Q: The target is a helix-turn-helix DNA binding protein, and the binder is an antibody Fv.

Target sequence: MRTPPHVSVKTLRTALKLTLDDVADRIEENTGDRPTRGALSAVESGLRGASVELLAAMEMAFEIEPGSITTTYQPRSTPHASGEEVPA

Starting design: VH: QVQLVQSGAEVRKPGASVTVSCKTSGYTFTDHDIVWVRQAPGQGLEWMGVILTENGKSYFAQKFKGRVTLTRDTSTSTVFMELSSLRSDDTAIYYCARNLYDERRKIETDSLDFWGQGTLVTVSS VL: DIVMTQSPLSLPVTPGEAASISCRSSQSGKPVDLGGLVDWYLQKPGQSPQLLIYLASTRFTGVPHRFSGSGSGTEFTLKISRVEAEDVGVYYCMQTLFTPTFGQGTKVEIK

Co-folded model of the target and the binder:
Amino acid sequence: MRTPPHVSVKTLRTALKLTLDDVADRIEENTGDRPTRGALSAVESGLRGASVELLAAMEMAFEIEPGSITTTYQPRSTPHASGEEVPA
Amino acid sequence: QVQLVQSGAEVRKPGASVTVSCKTSGYTFTDHDIVWVRQAPGQGLEWMGVILTENGKSYFAQKFKGRVTLTRDTSTSTVFMELSSLRSDDTAIYYCARNLYDERRKIETDSLDFWGQGTLVTVSS
Amino acid sequence: DIVMTQSPLSLPVTPGEAASISCRSSQSGKPVDLGGLVDWYLQKPGQSPQLLIYLASTRFTGVPHRFSGSGSGTEFTLKISRVEAEDVGVYYCMQTLFTPTFGQGTKVEIK
Repeated sequence: MRTPPHVSVKTLRTALKLTLDDVADRIEENTGDRPTRGALSAVESGLRGASVELLAAMEMAFEIEPGSITTTYQPRSTPHASGEEVPA
Repeated sequence: QVQLVQSGAEVRKPGASVTVSCKTSGYTFTDHDIVWVRQAPGQGLEWMGVILTENGKSYFAQKFKGRVTLTRDTSTSTVFMELSSLRSDDTAIYYCARNLYDERRKIETDSLDFWGQGTLVTVSS
Repeated sequence: DIVMTQSPLSLPVTPGEAASISCRSSQSGKPVDLGGLVDWYLQKPGQSPQLLIYLASTRFTGVPHRFSGSGSGTEFTLKISRVEAEDVGVYYCMQTLFTPTFGQGTKVEIK
């Protein structure tokens, strides 16, 4: 089975006519924390991996279905607020 | 040849306002954002805020929201930082700096590659 | 806000000696993964800060190769392989994941 045609997050963002700043604004509006433009640029370029939380925030900012952004790496996750530990 | 040149030292009384200018040269003004960082005497660096020179929007560290206004004049390639309701603990050197774009990797960064010379603002009764 | 904690805060060195400065990141008292979004700056006496390293390990243009940066998670290190007299000053880390914040500074001086 071949890999289906796909586009980068950067291509999707620019097709939606969103700047990195627009995405950061939407993430802040939705989550209360504003990532920098450089943080978003590094994720788009693949320089750093994204967390599960950041990918979900980006999907919400792009107004696309949860789980639409895929990665070739395992996104990291934040431990739950109830104190439950998440394996490394 | 990238240069950021700031206005001269200022003295103010508590409750006043101050404006520091940052004139840029040697690059296309709207290709880079301008960040303001301050340093109280004998203390460390404190990130204050950024103005996006392309559109004039600004973002601030929580400590400074409501007291700092950033503006720019694209025709003179100049950014202005106004700090209002001054207190004695606002005595500091104020720096402007621009963000770095990594050309090889095509990555925008918030790293500060060129800095102004600093402007001493003294607030005393 | 993300707090950057530098260690040591003071670092006397002999010229030609190696030096190492670390920076740890936390948010609300818990470690936070910065994904390599850390810069290192040097402020020489009486001067504006200057960028040394960005994105954890990338040397800025013109910075001598004796400076190197490493780290990718919650702890970052700046190393100077052989300290020279011109390297004295205060070194700051800065995170750029969220609203940027500096560490407290590490004063490097010749003993």

Where do they meet?

A: The site spans target helices carrying acidic Asp21 and Asp25 and basic Arg37, the loop around Thr36, and further loops bearing Leu47, Arg48 and Arg76. Binder residues are marked heavy or light and numbered sequentially along each chain; unmarked ones are the target's. The structures, and whether an edit strengthens, weakens or maintains binding, are computed rather than measured.

Q: How do you rate heavy Y59R as a first step?

A: Neutral, most likely. Heavy Tyr59, in CDR-H2, hydrogen-bonds to target Asp21, Asp25 and Arg34. Arginine forms salt bridges with the aspartates but brings positive charge near Arg34, so attraction and repulsion may cancel. The start remains the working design.

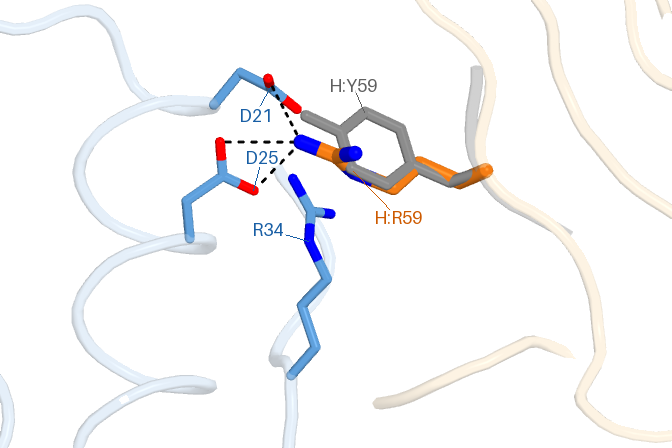
Heavy Y59R, with the old side chain gray, the new one orange, and target Asp21, Asp25 and Arg34 blue. Only one of the repeated predictions is pictured each time, with dashes for its possible hydrogen bonds; a bond that most other predictions lack is treated as absent in the text.

Q: Does heavy K57E impair binding?

A: Yes, predicted binding is impaired. Heavy Lys57 pairs with target Asp21 and Asp25, whereas the glutamate variant cannot be placed reliably. An acid facing acids plausibly repels, and the lysine stays.

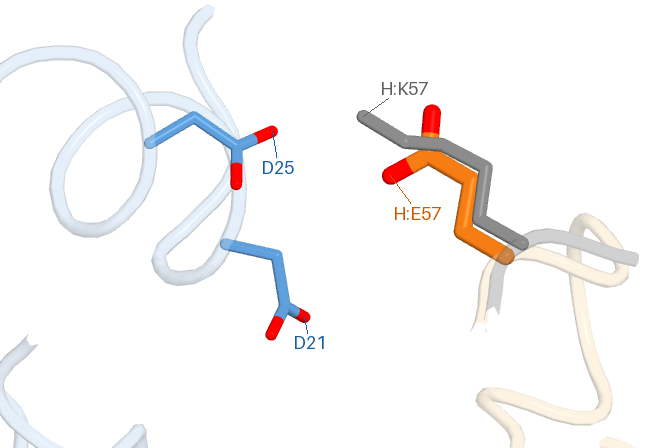
Heavy K57E with target Asp21 and Asp25.

Q: Any binding penalty from heavy L52R?

A: None; it's a large predicted bonus. Heavy Leu52, in CDR-H2, merely rests against target Asp21. Arginine makes a salt bridge there and lies along Arg37. Matching the acid apparently outweighs the nearby positive charges of Arg34 and Arg37, and the loss of heavy Tyr59's hydrogen bond to Asp25. The edit enters the working design.

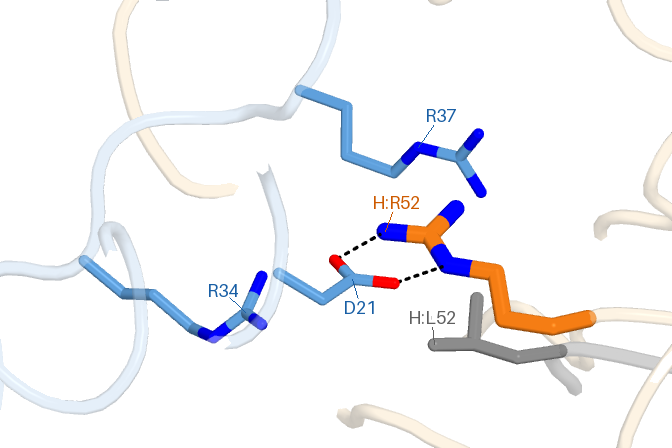
Heavy L52R with target Asp21, Arg34 and Arg37.

Q: How does heavy E108L alter recognition of the target?

A: Modelled recognition is essentially unchanged. Heavy Glu108, in CDR-H3, has a salt bridge to target Arg37 and a backbone hydrogen bond with Ser41. Leucine only grazes that patch, and heavy Lys57 loses its bridge to Asp25. These polar links seem dispensable, but the edit is not kept.

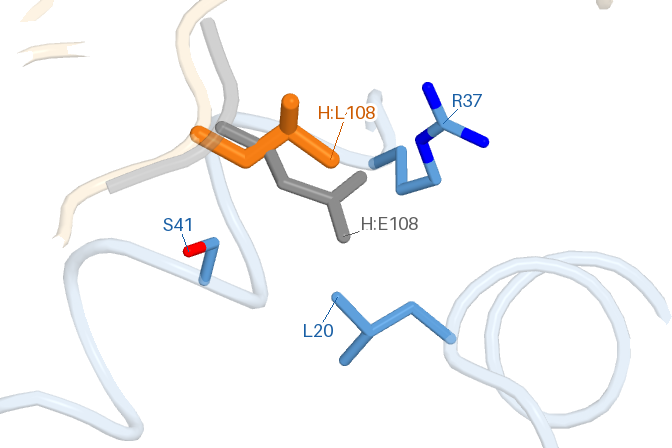
Heavy E108L with target Leu20, Arg37 and Ser41.

Q: Does light L55Y push affinity up or down?

A: Neither direction, the predictions suggest. Leucine and tyrosine at this CDR-L2 position both lean on target Leu47, so the ring appears to add little. The bridge from heavy Lys57 to Asp25 drops out here too. Leucine stays.

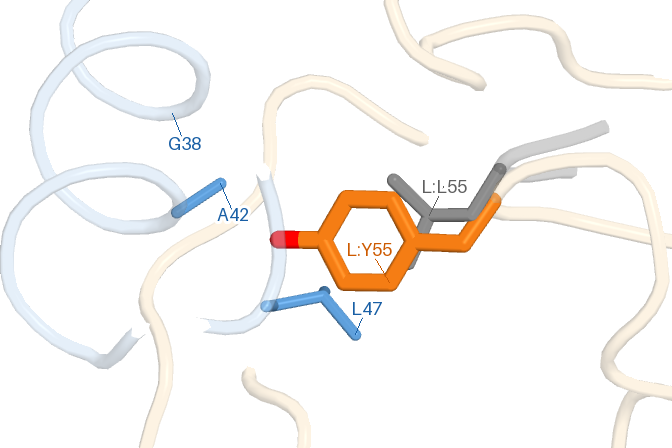
Light L55Y with target Gly38, Ala42 and Leu47.

Q: How do you rate heavy Y59F, light L97I and light P100Y together?

A: Most likely neutral. Heavy Phe59 keeps contact with target Arg34 but not Asp21. In CDR-L3, light Ile97 preserves the backbone-to-backbone hydrogen bond with Thr36, while light Tyr100 gives up proline's contact with that threonine. The binder shifts: heavy Tyr101 reaches Arg37 and Gly38, heavy Ile107 leaves Leu47, and heavy Glu108 loses its bonds to Arg37 and Ser41. Gains may offset losses, and nothing is carried forward.

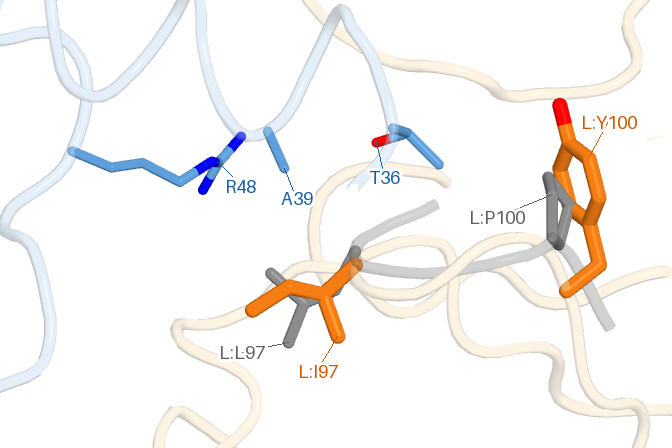
Light L97I and P100Y with target Thr36, Ala39 and Arg48.

Q: Does heavy Y59T impair binding?

A: No; computed binding is left intact. The smaller threonine still touches target Arg34 but lets go of Asp21, which heavy Lys57 now lies against. Light Thr99 gains a backbone hydrogen bond with Arg34. The ring seems unnecessary, though the working design retains it.

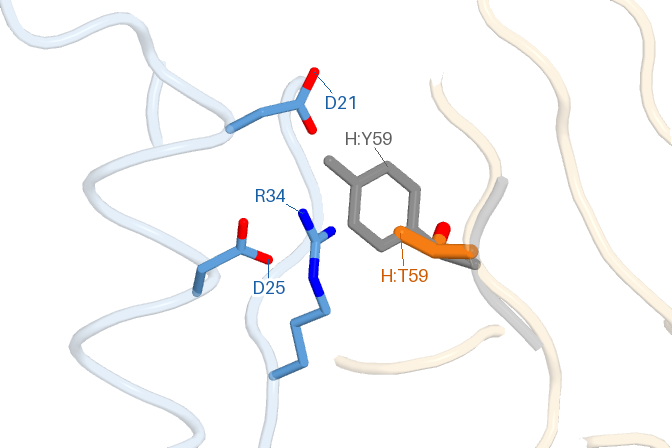
Heavy Y59T with target Asp21, Asp25 and Arg34.

Q: Any binding penalty from light L37F?

A: None; a bonus is predicted. Light Leu37, in CDR-L1, sits against target Ala39 and Arg48. Phenylalanine holds these and extends to Ala42, probably covering the small nonpolar side chains of this helix more fully. Light Leu55 trades its Leu47 contact for a backbone hydrogen bond with Arg48, and light Thr99 bonds to Arg34's backbone. The edit is kept.

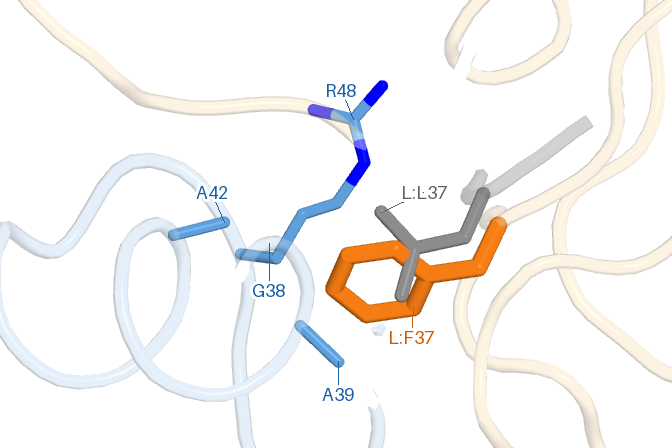
Light L37F with target Gly38, Ala39, Ala42 and Arg48.

Q: How does light F37Y alter recognition?

A: Predicted recognition worsens. Tyrosine keeps phenylalanine's contacts and even adds a hydrogen bond to the backbone of target Ala39, while heavy Glu108 stops nestling against Arg37. The contacts don't readily explain the decline; perhaps burying a hydroxyl costs more than its bond repays. Phenylalanine stays.

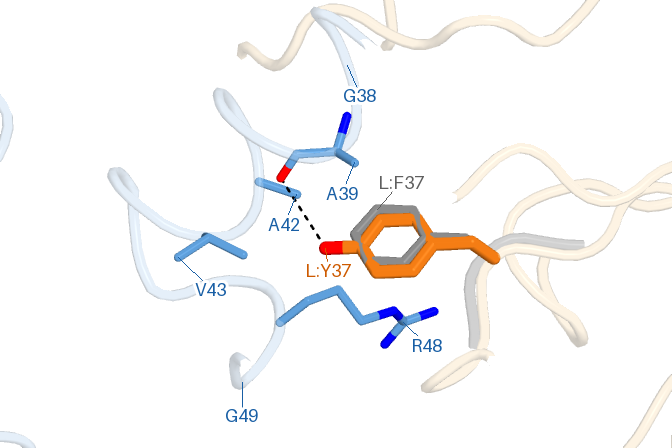
Light F37Y with target Ala39, Ala42, Arg48 and their neighbours.

Q: Do heavy R52Y, N99L and R104E together push affinity up or down?

A: Down, by prediction. Heavy Tyr52 still touches target Arg37 but replaces the salt bridge to Asp21 with a hydrogen bond. Heavy positions 99 and 104, in CDR-H3, have no stable hold on the target before or after. The lost charge pair is a plausible cause, though this step cannot separate it from effects on the loop. All are set aside.

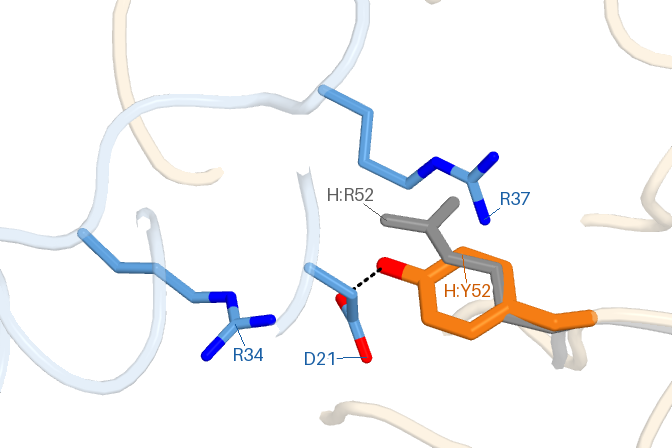
Heavy R52Y with target Asp21, Arg34 and Arg37.

Q: How do you rate heavy D110M?

A: Harmful, most likely. Heavy Asp110, in CDR-H3, hydrogen-bonds to target Thr36 and the backbone of Gly38, near the start of a helix, where a carboxylate is generally well suited. Methionine still touches Thr36 but loses those bonds, which probably explains the drop. Aspartate remains.

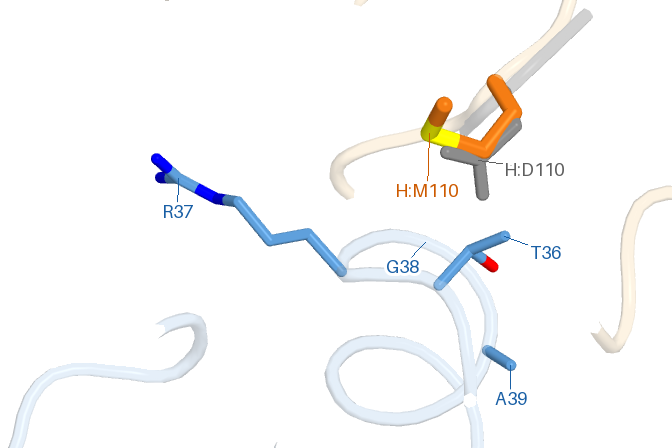
Heavy D110M with target Thr36, Arg37, Gly38 and Ala39.

Q: Does combining heavy Y59W with light F37Y and L97R impair binding?

A: Yes, predicted binding is severely impaired. Heavy Trp59 keeps tyrosine's contacts and adds a hydrogen bond to target Asp25. Light Tyr37 again bonds to Ala39, and light Arg97 retains the backbone link to Thr36, but light Thr99 loses its link to Arg34. Light F37Y is unfavorable alone and may contribute; the contacts leave the size of the fall unexplained. None is kept.

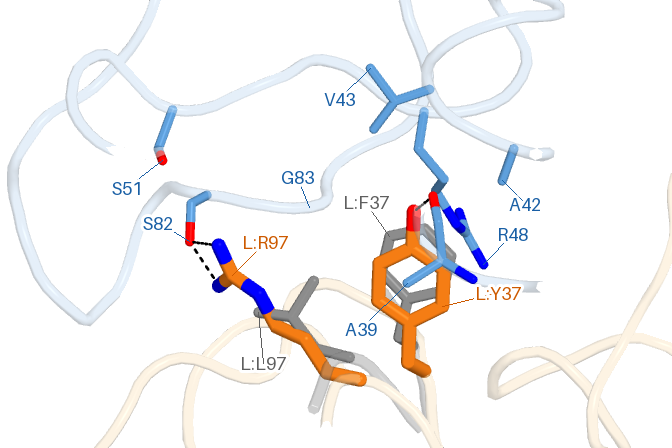
Light F37Y and L97R with target residues including Ala39, Ala42 and Arg48.

Q: Any binding penalty from light F37H?

A: Yes, a computed penalty. Histidine touches target Ala39 but loses phenylalanine's reach to Ala42 and Arg48. New backbone hydrogen bonds from light Gly35 and Gly36 to Arg48 apparently don't compensate. As with tyrosine, a more polar ring seems to suit this patch less well, so phenylalanine stays.

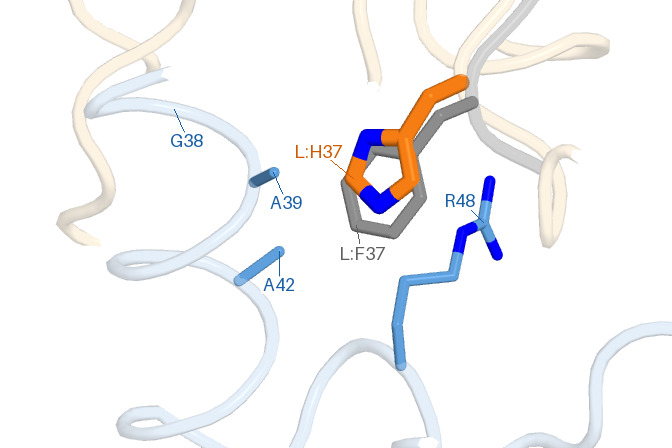
Light F37H with target Gly38, Ala39, Ala42 and Arg48.

Q: How do heavy Y59R, heavy I107Y and light G36D together alter recognition?

A: Modelled recognition worsens sharply. Heavy Arg59 leaves target Asp21 and pairs with Glu28, close to positive Arg34. Heavy Tyr107 meets Leu47 as isoleucine does. Light Asp36 forms a salt bridge with Arg48, which glycine only brushes. Meanwhile, heavy Asp33 loses its salt bridge to Arg37. That loss may matter, but no single edit can be blamed, and the working design stands.

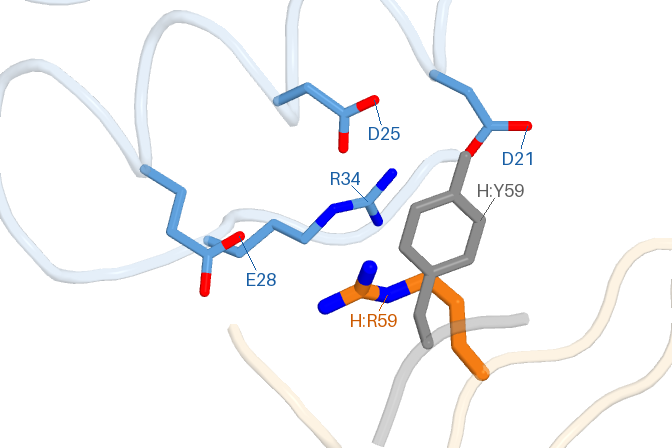
Heavy Y59R with target Asp21, Asp25, Glu28 and Arg34.

Q: Does heavy R105N push affinity up or down?

A: Neither direction is expected. Arginine and asparagine at this CDR-H3 position both contact target Leu47, a nonpolar partner that presumably has no use for the charge. Heavy Ile107 gains contact with Ala42 while heavy Glu108 fits less closely against Arg37. The edit is not adopted.

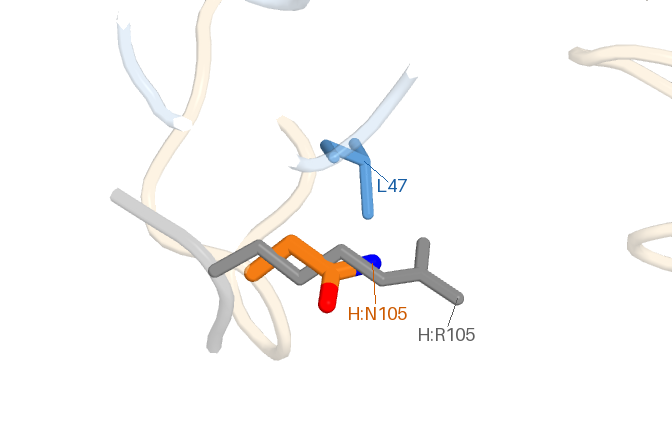
Heavy R105N with target Leu47.

Q: How do you rate heavy E103Y with light D33V and G35E?

A: Beneficial, most likely. Heavy Glu103 has no settled partner, whereas tyrosine hydrogen-bonds to target Lys10. Light Val33 surrenders aspartate's salt bridge to Arg76, but light Glu35 takes it over. Where glycine only skims the surface, this glutamate also lies against Gly49 and Ala50 and makes a backbone hydrogen bond with Arg48. Heavy Tyr101 settles onto Arg37, Gly38 and Ser41, as heavy Arg105 and Ile107 leave Leu47. The wider reach may explain the gain, but credit belongs to the group, which is carried forward.

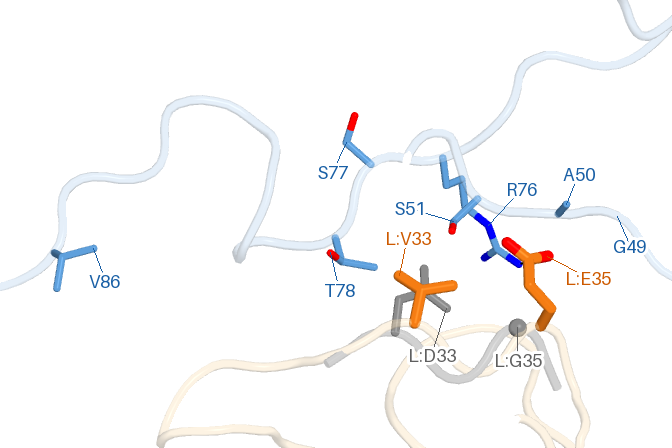
Light G35E and D33V with target residues including Gly49, Ala50 and Arg76.

Q: Which design is best overall?

A: The one carrying heavy L52R and E103Y with light D33V, G35E and L37F. It is predicted to bind far better than the start, and its interface is modelled with confidence.

Final design: VH: QVQLVQSGAEVRKPGASVTVSCKTSGYTFTDHDIVWVRQAPGQGLEWMGVIRTENGKSYFAQKFKGRVTLTRDTSTSTVFMELSSLRSDDTAIYYCARNLYDYRRKIETDSLDFWGQGTLVTVSS VL: DIVMTQSPLSLPVTPGEAASISCRSSQSGKPVVLEGFVDWYLQKPGQSPQLLIYLASTRFTGVPHRFSGSGSGTEFTLKISRVEAEDVGVYYCMQTLFTPTFGQGTKVEIK

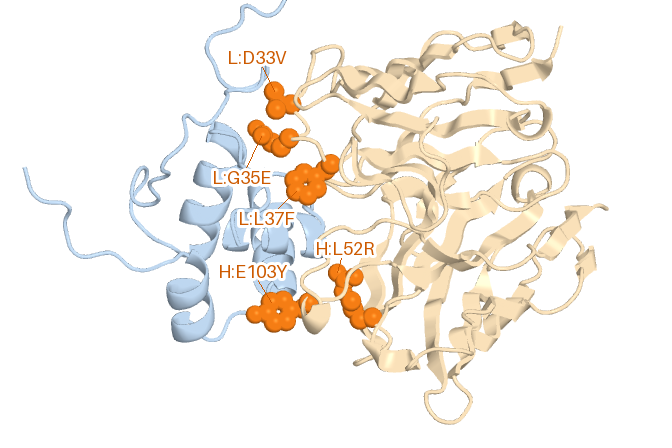
The whole final complex, with the target pale blue, the binder pale orange and side chains that differ from the start as orange spheres.

Q: What does this target want from a binder?

A: The predictions favor arginine at heavy 52 facing target Asp21, a nonpolar ring at light 37 over Ala39, Ala42 and Arg48, and aspartate at heavy 110 bonding to Thr36 and Gly38. As a set, they also favor tyrosine at heavy 103, valine at light 33 and an acid at light 35 reaching Arg76. Heavy Asp33 pairs with Arg37, and the CDR-L3 backbone holds Arg34 and Thr36.

Heavy 59, 105 and 108 and light 55 tolerate the single edits tried, without gain. The predictions argue against an acid at heavy 57, a polar ring at light 37 or methionine at heavy 110, and against assuming that an added hydrogen bond or salt bridge makes a better design.